Reading a nanobody interface on a CENP-V/GFA domain, one substitution at a time

The target is a CENP-V/GFA domain-containing protein, and the chain used here may be only one domain of it. Proteins of this family typically hold zinc through cysteine residues.

Target sequence: MATAHYHGSCQCGSVSFEVDADLDHTVICNCSRCKRLGSTLAFAPREKFTLLSGEDKLSEYLFNKHKIHHFFCSTCGIESFAYADGPDGTPMVAVNANCLDGVDPRALKSQAFDGAAA

The site is a face built mainly from strands. Its middle is greasy, with V27, L41, F43, I68 and A94. Around it run more polar loops: D22, D24 and H25 on one side, D85 to D88 on another, and the chain's tail from Q111 to A118.

The binder is a nanobody, a single antibody domain that usually grips its target through three loops, CDR1, CDR2 and CDR3. Residues are numbered sequentially along each chain, not by an antibody scheme.

Starting binder: QVQLVESGGGPVEAGGSLRLSCAASGRSLSNYLLAWFRQAPGKEREFLSVLYWSGGTTSIADSVKGRFTMSRDPAKITVYLQMNGLKPEDTAVYYCAAGIWVLGYISYRASNYDDWGQGTQVTVSS

Predicted structure:
């Protein structure tokens, strides 16, 4: 499956975005944050991500030596994306595929990543 | 799935050099880590080096720092391990592996790499 264009949102709809992402390359991570969220992550460069609404509804949580900026809706609590820099300094986004329109994350073939041991 | 084929192994005398190659195919390597591991008989796989494909950024294990260097050729979709100053203790099967970069992590654990080559034997004689 190639890169495709998706719309996504938190549960209540206040935070909405668009992203170009390749859902063949999704990840389920077991680090302390991700295991509690139950998120399915797809990664893209930040230039392929556009926040459409709800900037004033976002709360930020910094994780992993403040390298990862988790954003969740202050109204419904859903984390639909996170920011970090890639290994080469490129701004990156991780979107929660559970939040993408028209996508059933249970149908995705996700790779397991052992983030707890990192 | 990323398909990986290692080459360039073989016998070499102590103090010698070899360059291993790993040709990748099967899908785009955007957001992929490419890594070298080795496994000596009766031992667990040992992390040697990793390269982030998109940016070419590398990291190398302390045990081989100064002797081994990892690089890539984007046109050939290939990564290399240049091995200098080889010692008999470097004798092992050398593996290329591929995995997705995950937010905030560079992994040196074999279990975080989903795709593996068949390996290439390096034998260092005294």

Every structure and every outcome below is computed, not measured, so whether any of these designs truly binds remains unknown. Each round tests one substitution on the reference, the best design so far, and a substitution is carried forward only if it is predicted to improve on it. At the outset the reference is the starting binder, whose modelled placement on the target is too uncertain for its contacts to be trusted.

1. Y32 sits in CDR1 of the binder. Y32->F removes the hydroxyl and keeps the aromatic ring. With no reliable placement, nobody can say what Y32 touches. Does the Y32->F variant outperform the reference at binding?

Prediction: No, the two are expected to perform about alike, so the reference keeps Y32. The variant's placement is just as uncertain, and no contact is available to explain the tie.

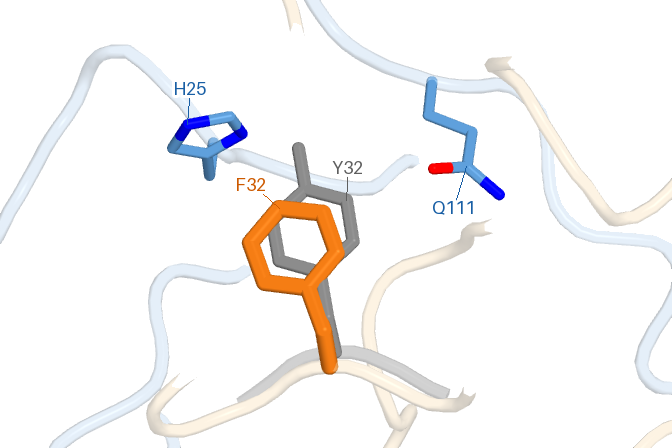
Close-up of Y32->F, with the old side chain in gray, the new one in orange and target residues H25 and Q111 in blue. These views use one predicted model apiece and draw its polar contacts as dashes; the text follows the consensus of the predictions, so the two can differ.

2. N112 lies late in CDR3. N112->H trades a small neutral amide for a larger imidazole ring. The contacts of N112 are still undefined. Suppose N112->H were present. Would this nanobody become a poorer binder of the target?

Prediction: Yes, a poorer one, and the reference keeps N112. Histidine brings no trustworthy placement either, so the contacts offer no reason.

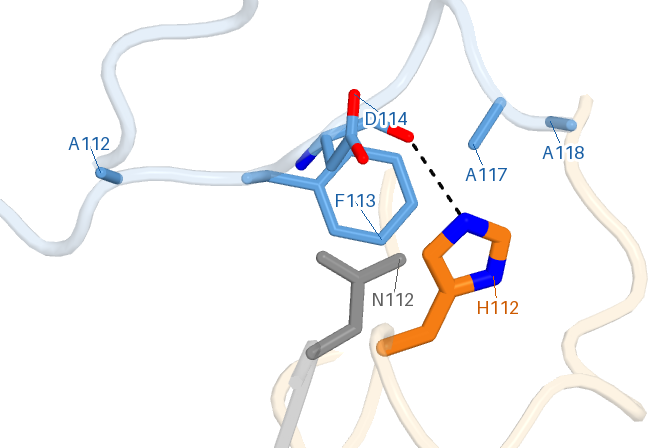
Close-up of N112->H, with target residues A112, F113, D114, A117 and A118.

3. D114, also late in CDR3, carries a negative charge. D114->R reverses it and adds a long side chain. What D114 touches, if anything, is unclear. Rate D114->R: helps, hurts, or neutral?

Prediction: Helps, by a large margin. R114 joins the reference, and the complex now has contacts that can be read. The arginine side chain hydrogen-bonds to the backbone of the target's D24 and to H25, and also rests against H25. A likely reason is charge: a positive group suits a loop holding D22 and D24 better than a negative one does.

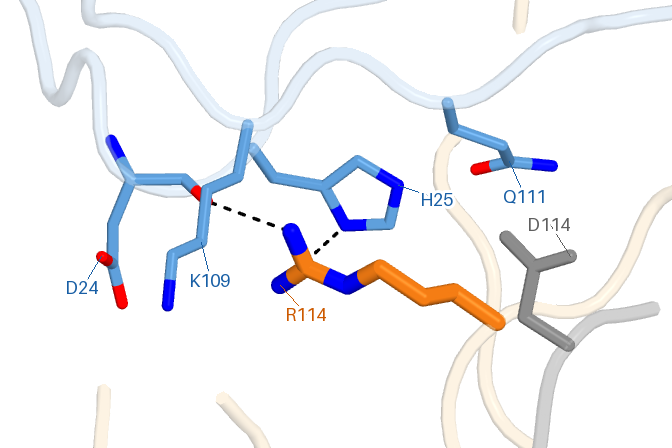
Close-up of D114->R, with target residues D24, H25, K109 and Q111.

4. Back to CDR1, where Y32 can now be seen hydrogen-bonding to the target's H25 and stacking its bulk against it. Y32->Q keeps a polar group but gives up the ring. What is Y32->Q likely to do to binding?

Prediction: Likely diminish it, so Y32 stays. Q32 still hydrogen-bonds to H25 but no longer packs there, while S107 of the binder picks up a contact with F113. The probable cost is the lost aromatic surface, which a hydrogen bond alone doesn't replace.

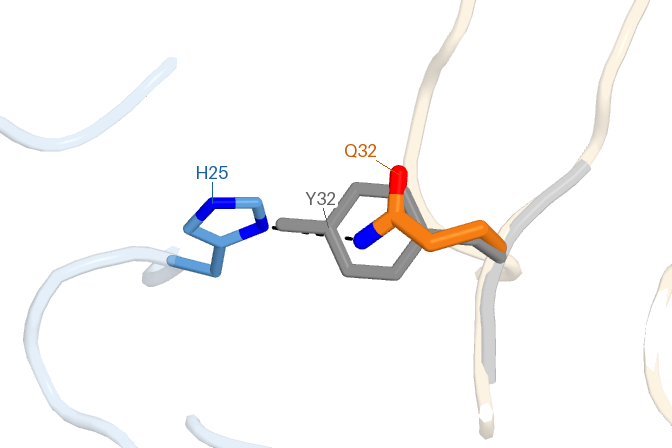
Close-up of Y32->Q, with target residue H25.

5. W101, in CDR3, lays its large ring system over D85, G86, P87 and M92 of the target. W101->D puts a short, negatively charged side chain there. Could you be kind and say whether after W101->D the binder attaches to the target better than before?

Prediction: No, it attaches far less well, and W101 stays. The model no longer settles on a dependable placement, so no new contacts can be listed. Aspartate offers little surface to P87 and M92, and its charge probably sits badly near D85.

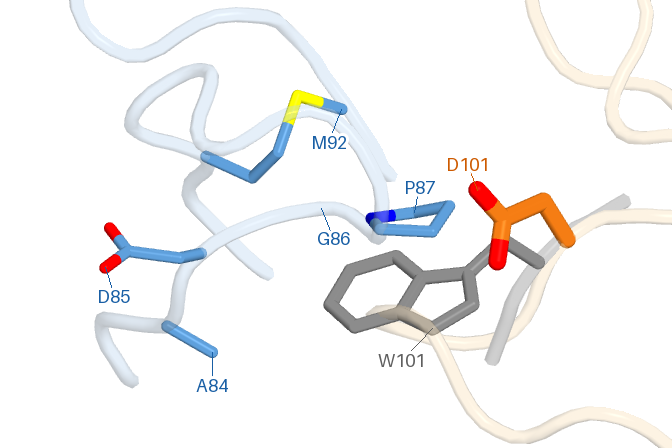
Close-up of W101->D, with target residues A84, D85, G86, P87 and M92.

6. I100, just before that tryptophan, packs against the target's H25, V27 and F43. I100->L keeps the size and the greasy character but changes where the side chain branches. Explain what I100->L does to the binding of the nanobody.

Prediction: It impairs binding severely, and the reference keeps I100. L100 still meets H25 and V27 but loses F43. Further off, S54 drops its hydrogen bond to D88 and R114 loses its contacts with D24 and H25, while R27 gains a hydrogen bond to H25 and S107 a contact with F113. The altered shape may fit less well, though the scattered changes make the cause hard to pin down.

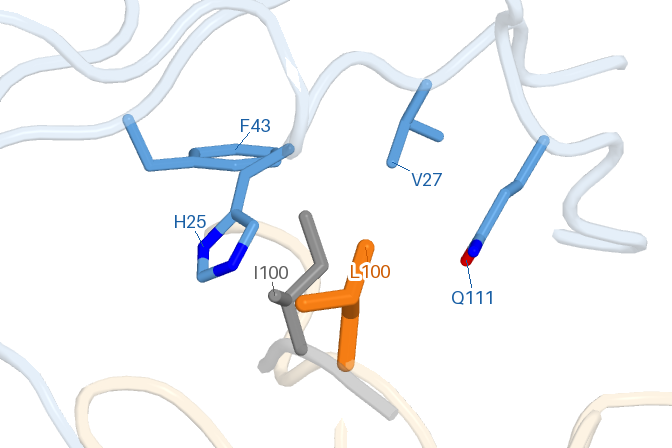
Close-up of I100->L, with target residues H25, V27, F43 and Q111.

7. Y113 of CDR3 only grazes the target, at Q111. Y113->Q swaps its ring for a smaller polar side chain. Does the Y113->Q variant outperform the reference at binding?

Prediction: No, it underperforms by a wide margin, and Y113 stays. Q113 grazes Q111 just as lightly. Elsewhere, N31 loses M92, S54 loses D88 and I100 loses V27, while R27 gains contacts with H25 and S107 one with F113. The contact at position 113 itself doesn't explain so large a drop.

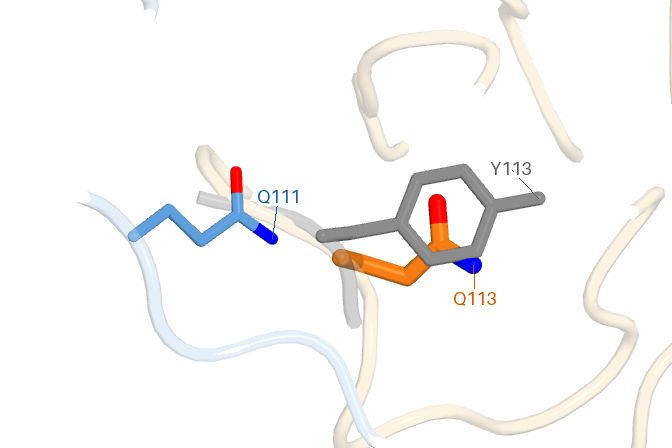
Close-up of Y113->Q, with target residue Q111.

8. W101 comes up again, still covering D85, G86, P87 and M92. W101->Y is a gentler change than aspartate: the side chain stays aromatic but is smaller. Suppose W101->Y were present. Would the nanobody become a poorer binder?

Prediction: Yes, a poorer one, so the tryptophan remains. Y101 reaches only G86 and P87, and S54 loses its hydrogen bond to D88. The likely reason is size, since a smaller ring covers less of this patch.

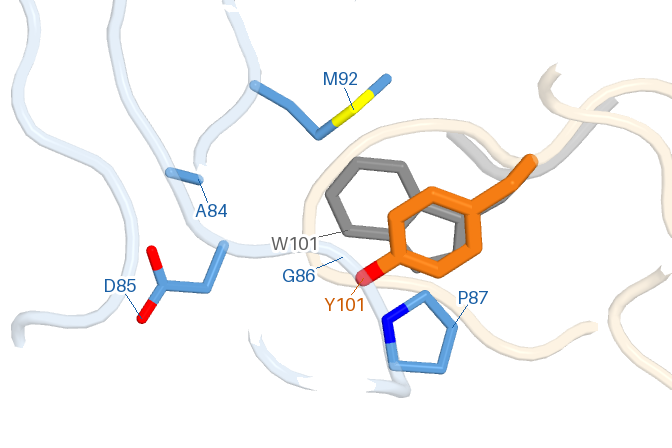
Close-up of W101->Y, with target residues A84, D85, G86, P87 and M92.

9. R27, in CDR1, forms salt bridges with D22 and D24 of the target. R27->L replaces the positive charge with a greasy side chain. Rate R27->L: helps, hurts, or neutral?

Prediction: Hurts, and R27 is kept. L27 finds no lasting partner on the target. L29 and S107 gain contacts with H25 and F113, but N31 loses M92, and both Y32 and I100 lose their packing on H25. Leucine cannot pair with two acids, which is probably the main loss.

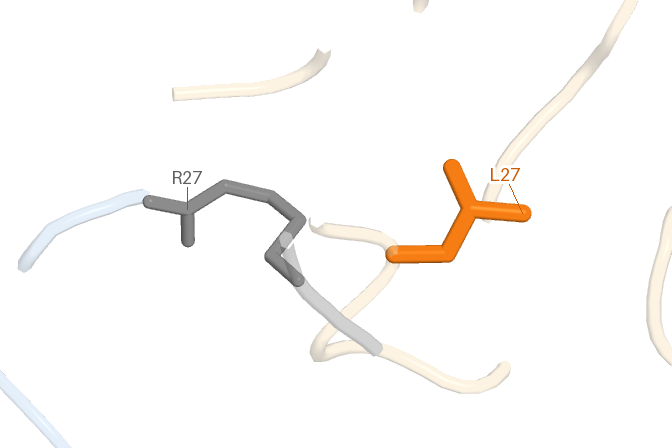
Close-up of R27->L, with the old binder laid onto the new pose and no target residue near enough to be drawn.

10. S107, in CDR3, makes only a light contact with the target's F113. S107->Y puts a bulky aromatic side chain in place of a tiny one. What is S107->Y likely to do to binding?

Prediction: Likely diminish it, and strongly, so S107 stays. The variant has no dependable placement, and its contacts can't be read. One possibility is that there is too little room here for a tyrosine.

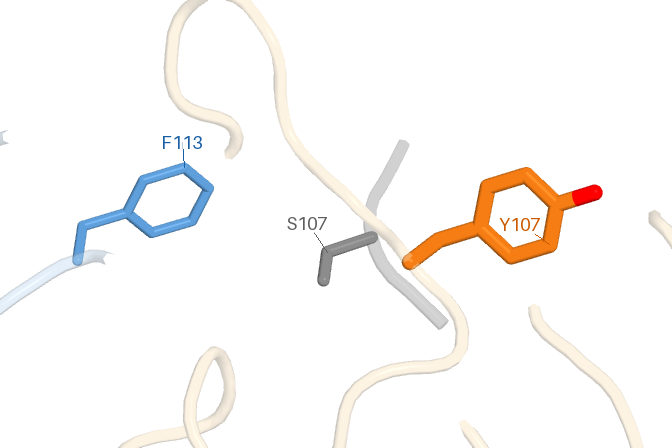
Close-up of S107->Y, with the variant laid onto the earlier design's pose and target residue F113 shown.

11. V102 points into the greasy middle of the site, against V27, F43 and F113. V102->M offers a longer, more flexible side chain. Could you say whether after V102->M the binder attaches to the target better than before?

Prediction: No, it attaches far less well, and V102 stays. M102 actually touches more of the target, adding C29 and L41. N31, I100 and S107 also gain contacts, but N31 loses M92, S54 loses D88 and R114 loses its bond to the backbone of D24. Perhaps the longer side chain disturbs the fit around it; more contacts at one position don't guarantee a better interface.

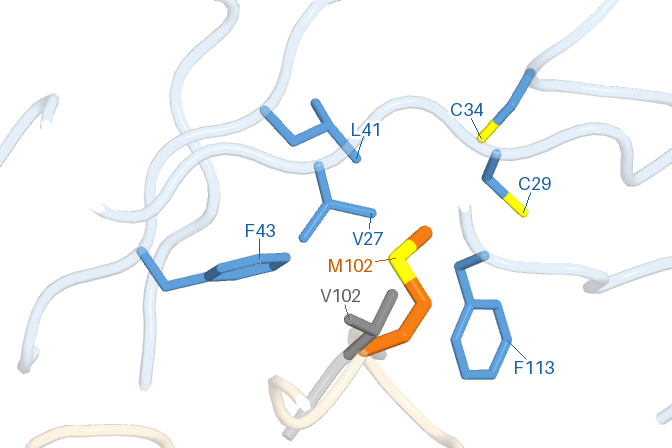
Close-up of V102->M, with target residues V27, C29, C34, L41, F43 and F113.

12. R109 of CDR3 lies against A117 in the target's tail. R109->L gives up a positive charge for a compact greasy side chain. Explain what R109->L does to the binding of the nanobody.

Prediction: It enhances binding, and L109 joins R114 in the reference. The leucine keeps A117 and also packs against D114. A plausible reason is that a greasy side chain suits the small apolar surface of A117 better than a charged one.

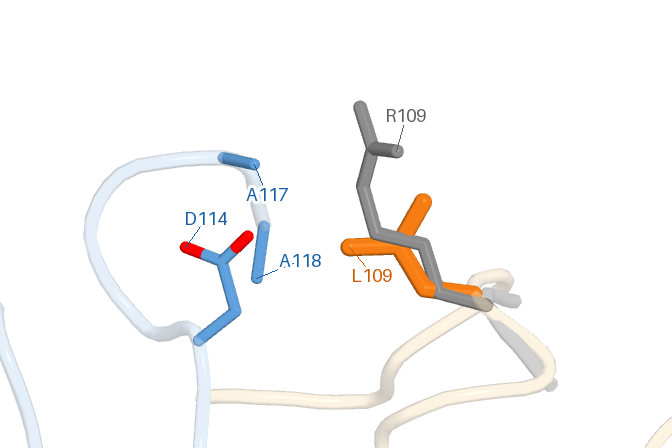
Close-up of R109->L, with target residues D114, A117 and A118.

13. N112 can now be read. Its backbone hydrogen-bonds to Q111 of the target, and its side chain hydrogen-bonds to the backbone of D114 and packs on F113 and D114. N112->D is nearly the same size but negatively charged. Does the N112->D variant outperform the reference at binding?

Prediction: No, it falls far short, and N112 stays. D112 keeps every one of those contacts, and the only listed loss is L109's packing on A117. The contact list alone can't account for the drop, but a new negative charge beside the target's D114 is a reasonable suspect.

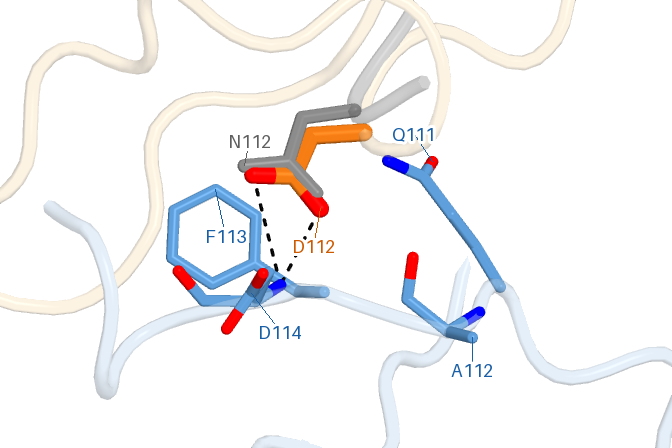
Close-up of N112->D, with target residues Q111, A112, F113 and D114.

14. V102 still packs on V27, F43 and F113. V102->G strips the side chain away altogether. Suppose V102->G were present. Would it make the nanobody a poorer binder of the target?

Prediction: Yes, a much poorer one, so the valine stays. The placement becomes unreliable, leaving no contacts to compare. Glycine has no side chain to fill the space against these greasy residues, which probably matters most.

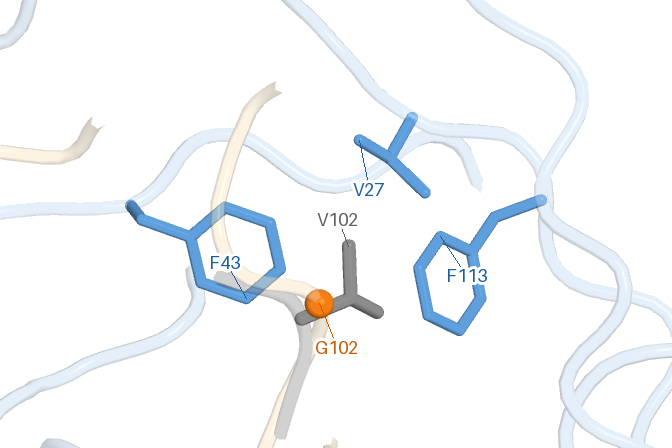
Close-up of V102->G, with target residues V27, F43 and F113.

15. G104, in CDR3, comes only lightly into contact with the target's N64. G104->T adds a branched, partly polar side chain. Rate G104->T: helps, hurts, or neutral?

Prediction: Hurts, badly, and G104 is retained. T104 gains packing on K67 and I68, and no contact is recorded as lost, so the contacts don't explain the result. The added bulk may simply be unwelcome where glycine had none.

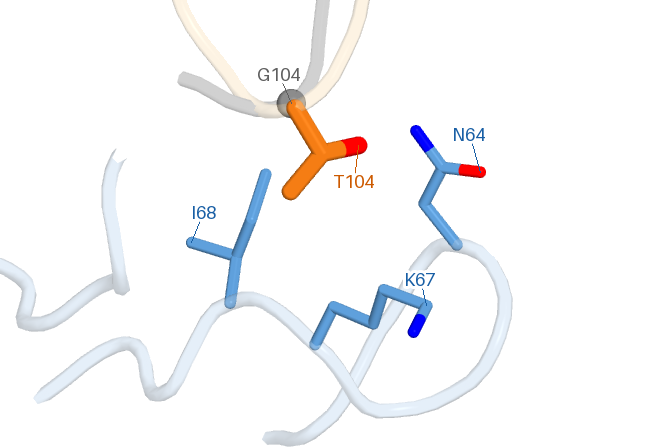
Close-up of G104->T, with target residues N64, K67 and I68.

16. L103, in the middle of CDR3, packs on F43, I68 and A94 of the target. L103->Y brings a larger aromatic side chain with a polar tip. What is L103->Y likely to do to binding?

Prediction: Likely enhance it, and Y103 joins L109 and R114 in the reference. The tyrosine keeps all three partners and adds L41 and A84, while W101 gains contact with F43. The broader ring probably covers more of this greasy surface.

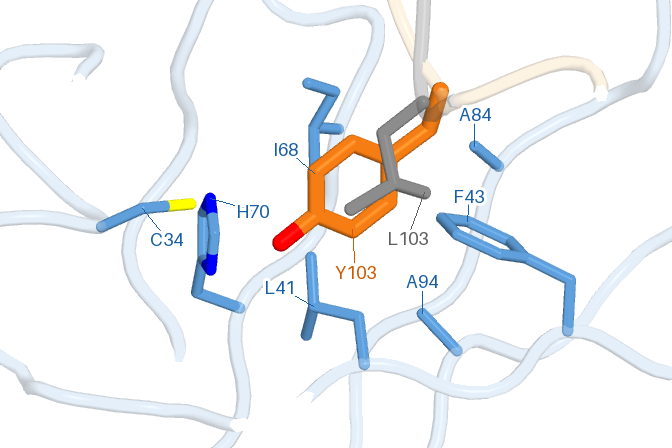
Close-up of L103->Y, with target residues C34, L41, F43, I68, H70, A84 and A94.

17. Y32 is tried once more, still hydrogen-bonding to H25 and packing on it. Y32->K substitutes a long, positively charged chain. Could you say whether after Y32->K the binder attaches to the target better than before?

Prediction: No, it attaches far less well, and Y32 stays. K32 keeps a hydrogen bond to H25 but loses the packing, and N31 lets go of M92. As with glutamine, the missing ring is the likeliest loss.

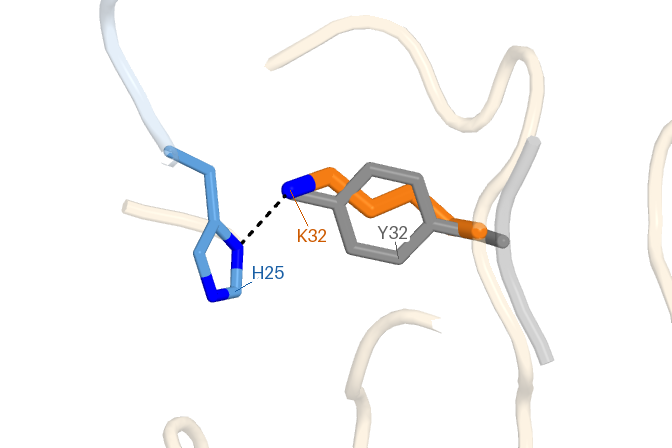
Close-up of Y32->K, with target residue H25.

18. Y103 now packs on L41, F43, I68, A84 and A94. Y103->P replaces it with a small, rigid, non-aromatic residue. Explain what Y103->P does to the binding of the nanobody.

Prediction: It impairs binding severely, and Y103 remains. P103 keeps F43, I68 and A84 but loses L41 and A94. W101 also loses F43, Y105 loses G115 and N31 loses M92, against small gains by I106 on A118 and R114 on Q111. Proline's smaller surface is a probable part of the reason.

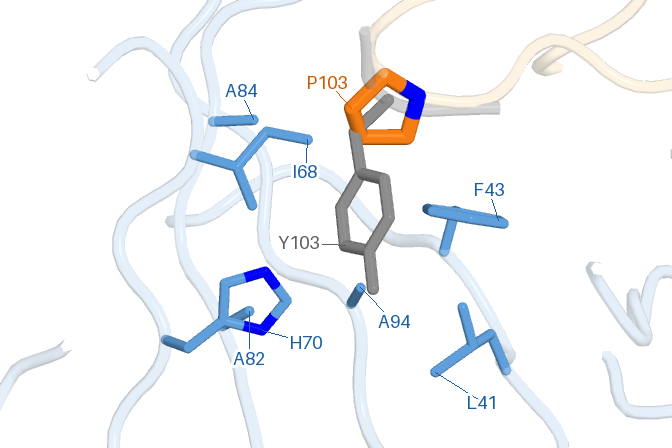
Close-up of Y103->P, with target residues L41, F43, I68, H70, A82, A84 and A94.

The best design overall is therefore the starting binder with D114->R, R109->L and L103->Y. It is predicted to be far better than the start, with a confidently modelled interface.

Final binder: QVQLVESGGGPVEAGGSLRLSCAASGRSLSNYLLAWFRQAPGKEREFLSVLYWSGGTTSIADSVKGRFTMSRDPAKITVYLQMNGLKPEDTAVYYCAAGIWVYGYISYLASNYRDWGQGTQVTVSS

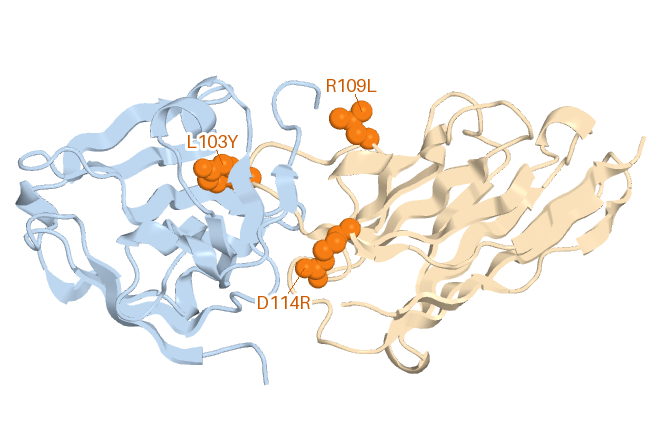
The whole final complex, with the target in pale blue, the binder in pale orange and the side chains that differ from the start as orange spheres.

What does this target want from a binder? The predictions favor a CDR3 that fills the greasy middle of the site with well-fitted side chains. Position 103 favors a broad aromatic: tyrosine beats leucine, and proline does badly. Position 101 wants tryptophan's full size over G86, P87 and M92, since tyrosine falls short and aspartate fails. Position 102 wants valine, with methionine and glycine both much worse, and position 100 prefers isoleucine to leucine.

The acidic loop calls for positive charge. R27 pairs with D22 in the final model, and R114 reaches D24 and H25. Y32 adds a ring against H25 that glutamine and lysine can't supply; phenylalanine was tried only before the placement was reliable, so the value of the hydroxyl is unsettled. Near the tail, leucine at 109 suits A117, and the neutral amide of N112 is preferred to histidine or aspartate.

What to avoid, on these predictions, is negative charge at positions 101 and 112, bulk at 107, and a side chain at 104. Y113 is best left alone too, although its contacts don't say why. Y52, S54 and Y105 also touch the target in the final model, but no substitution tests them, so their importance remains open.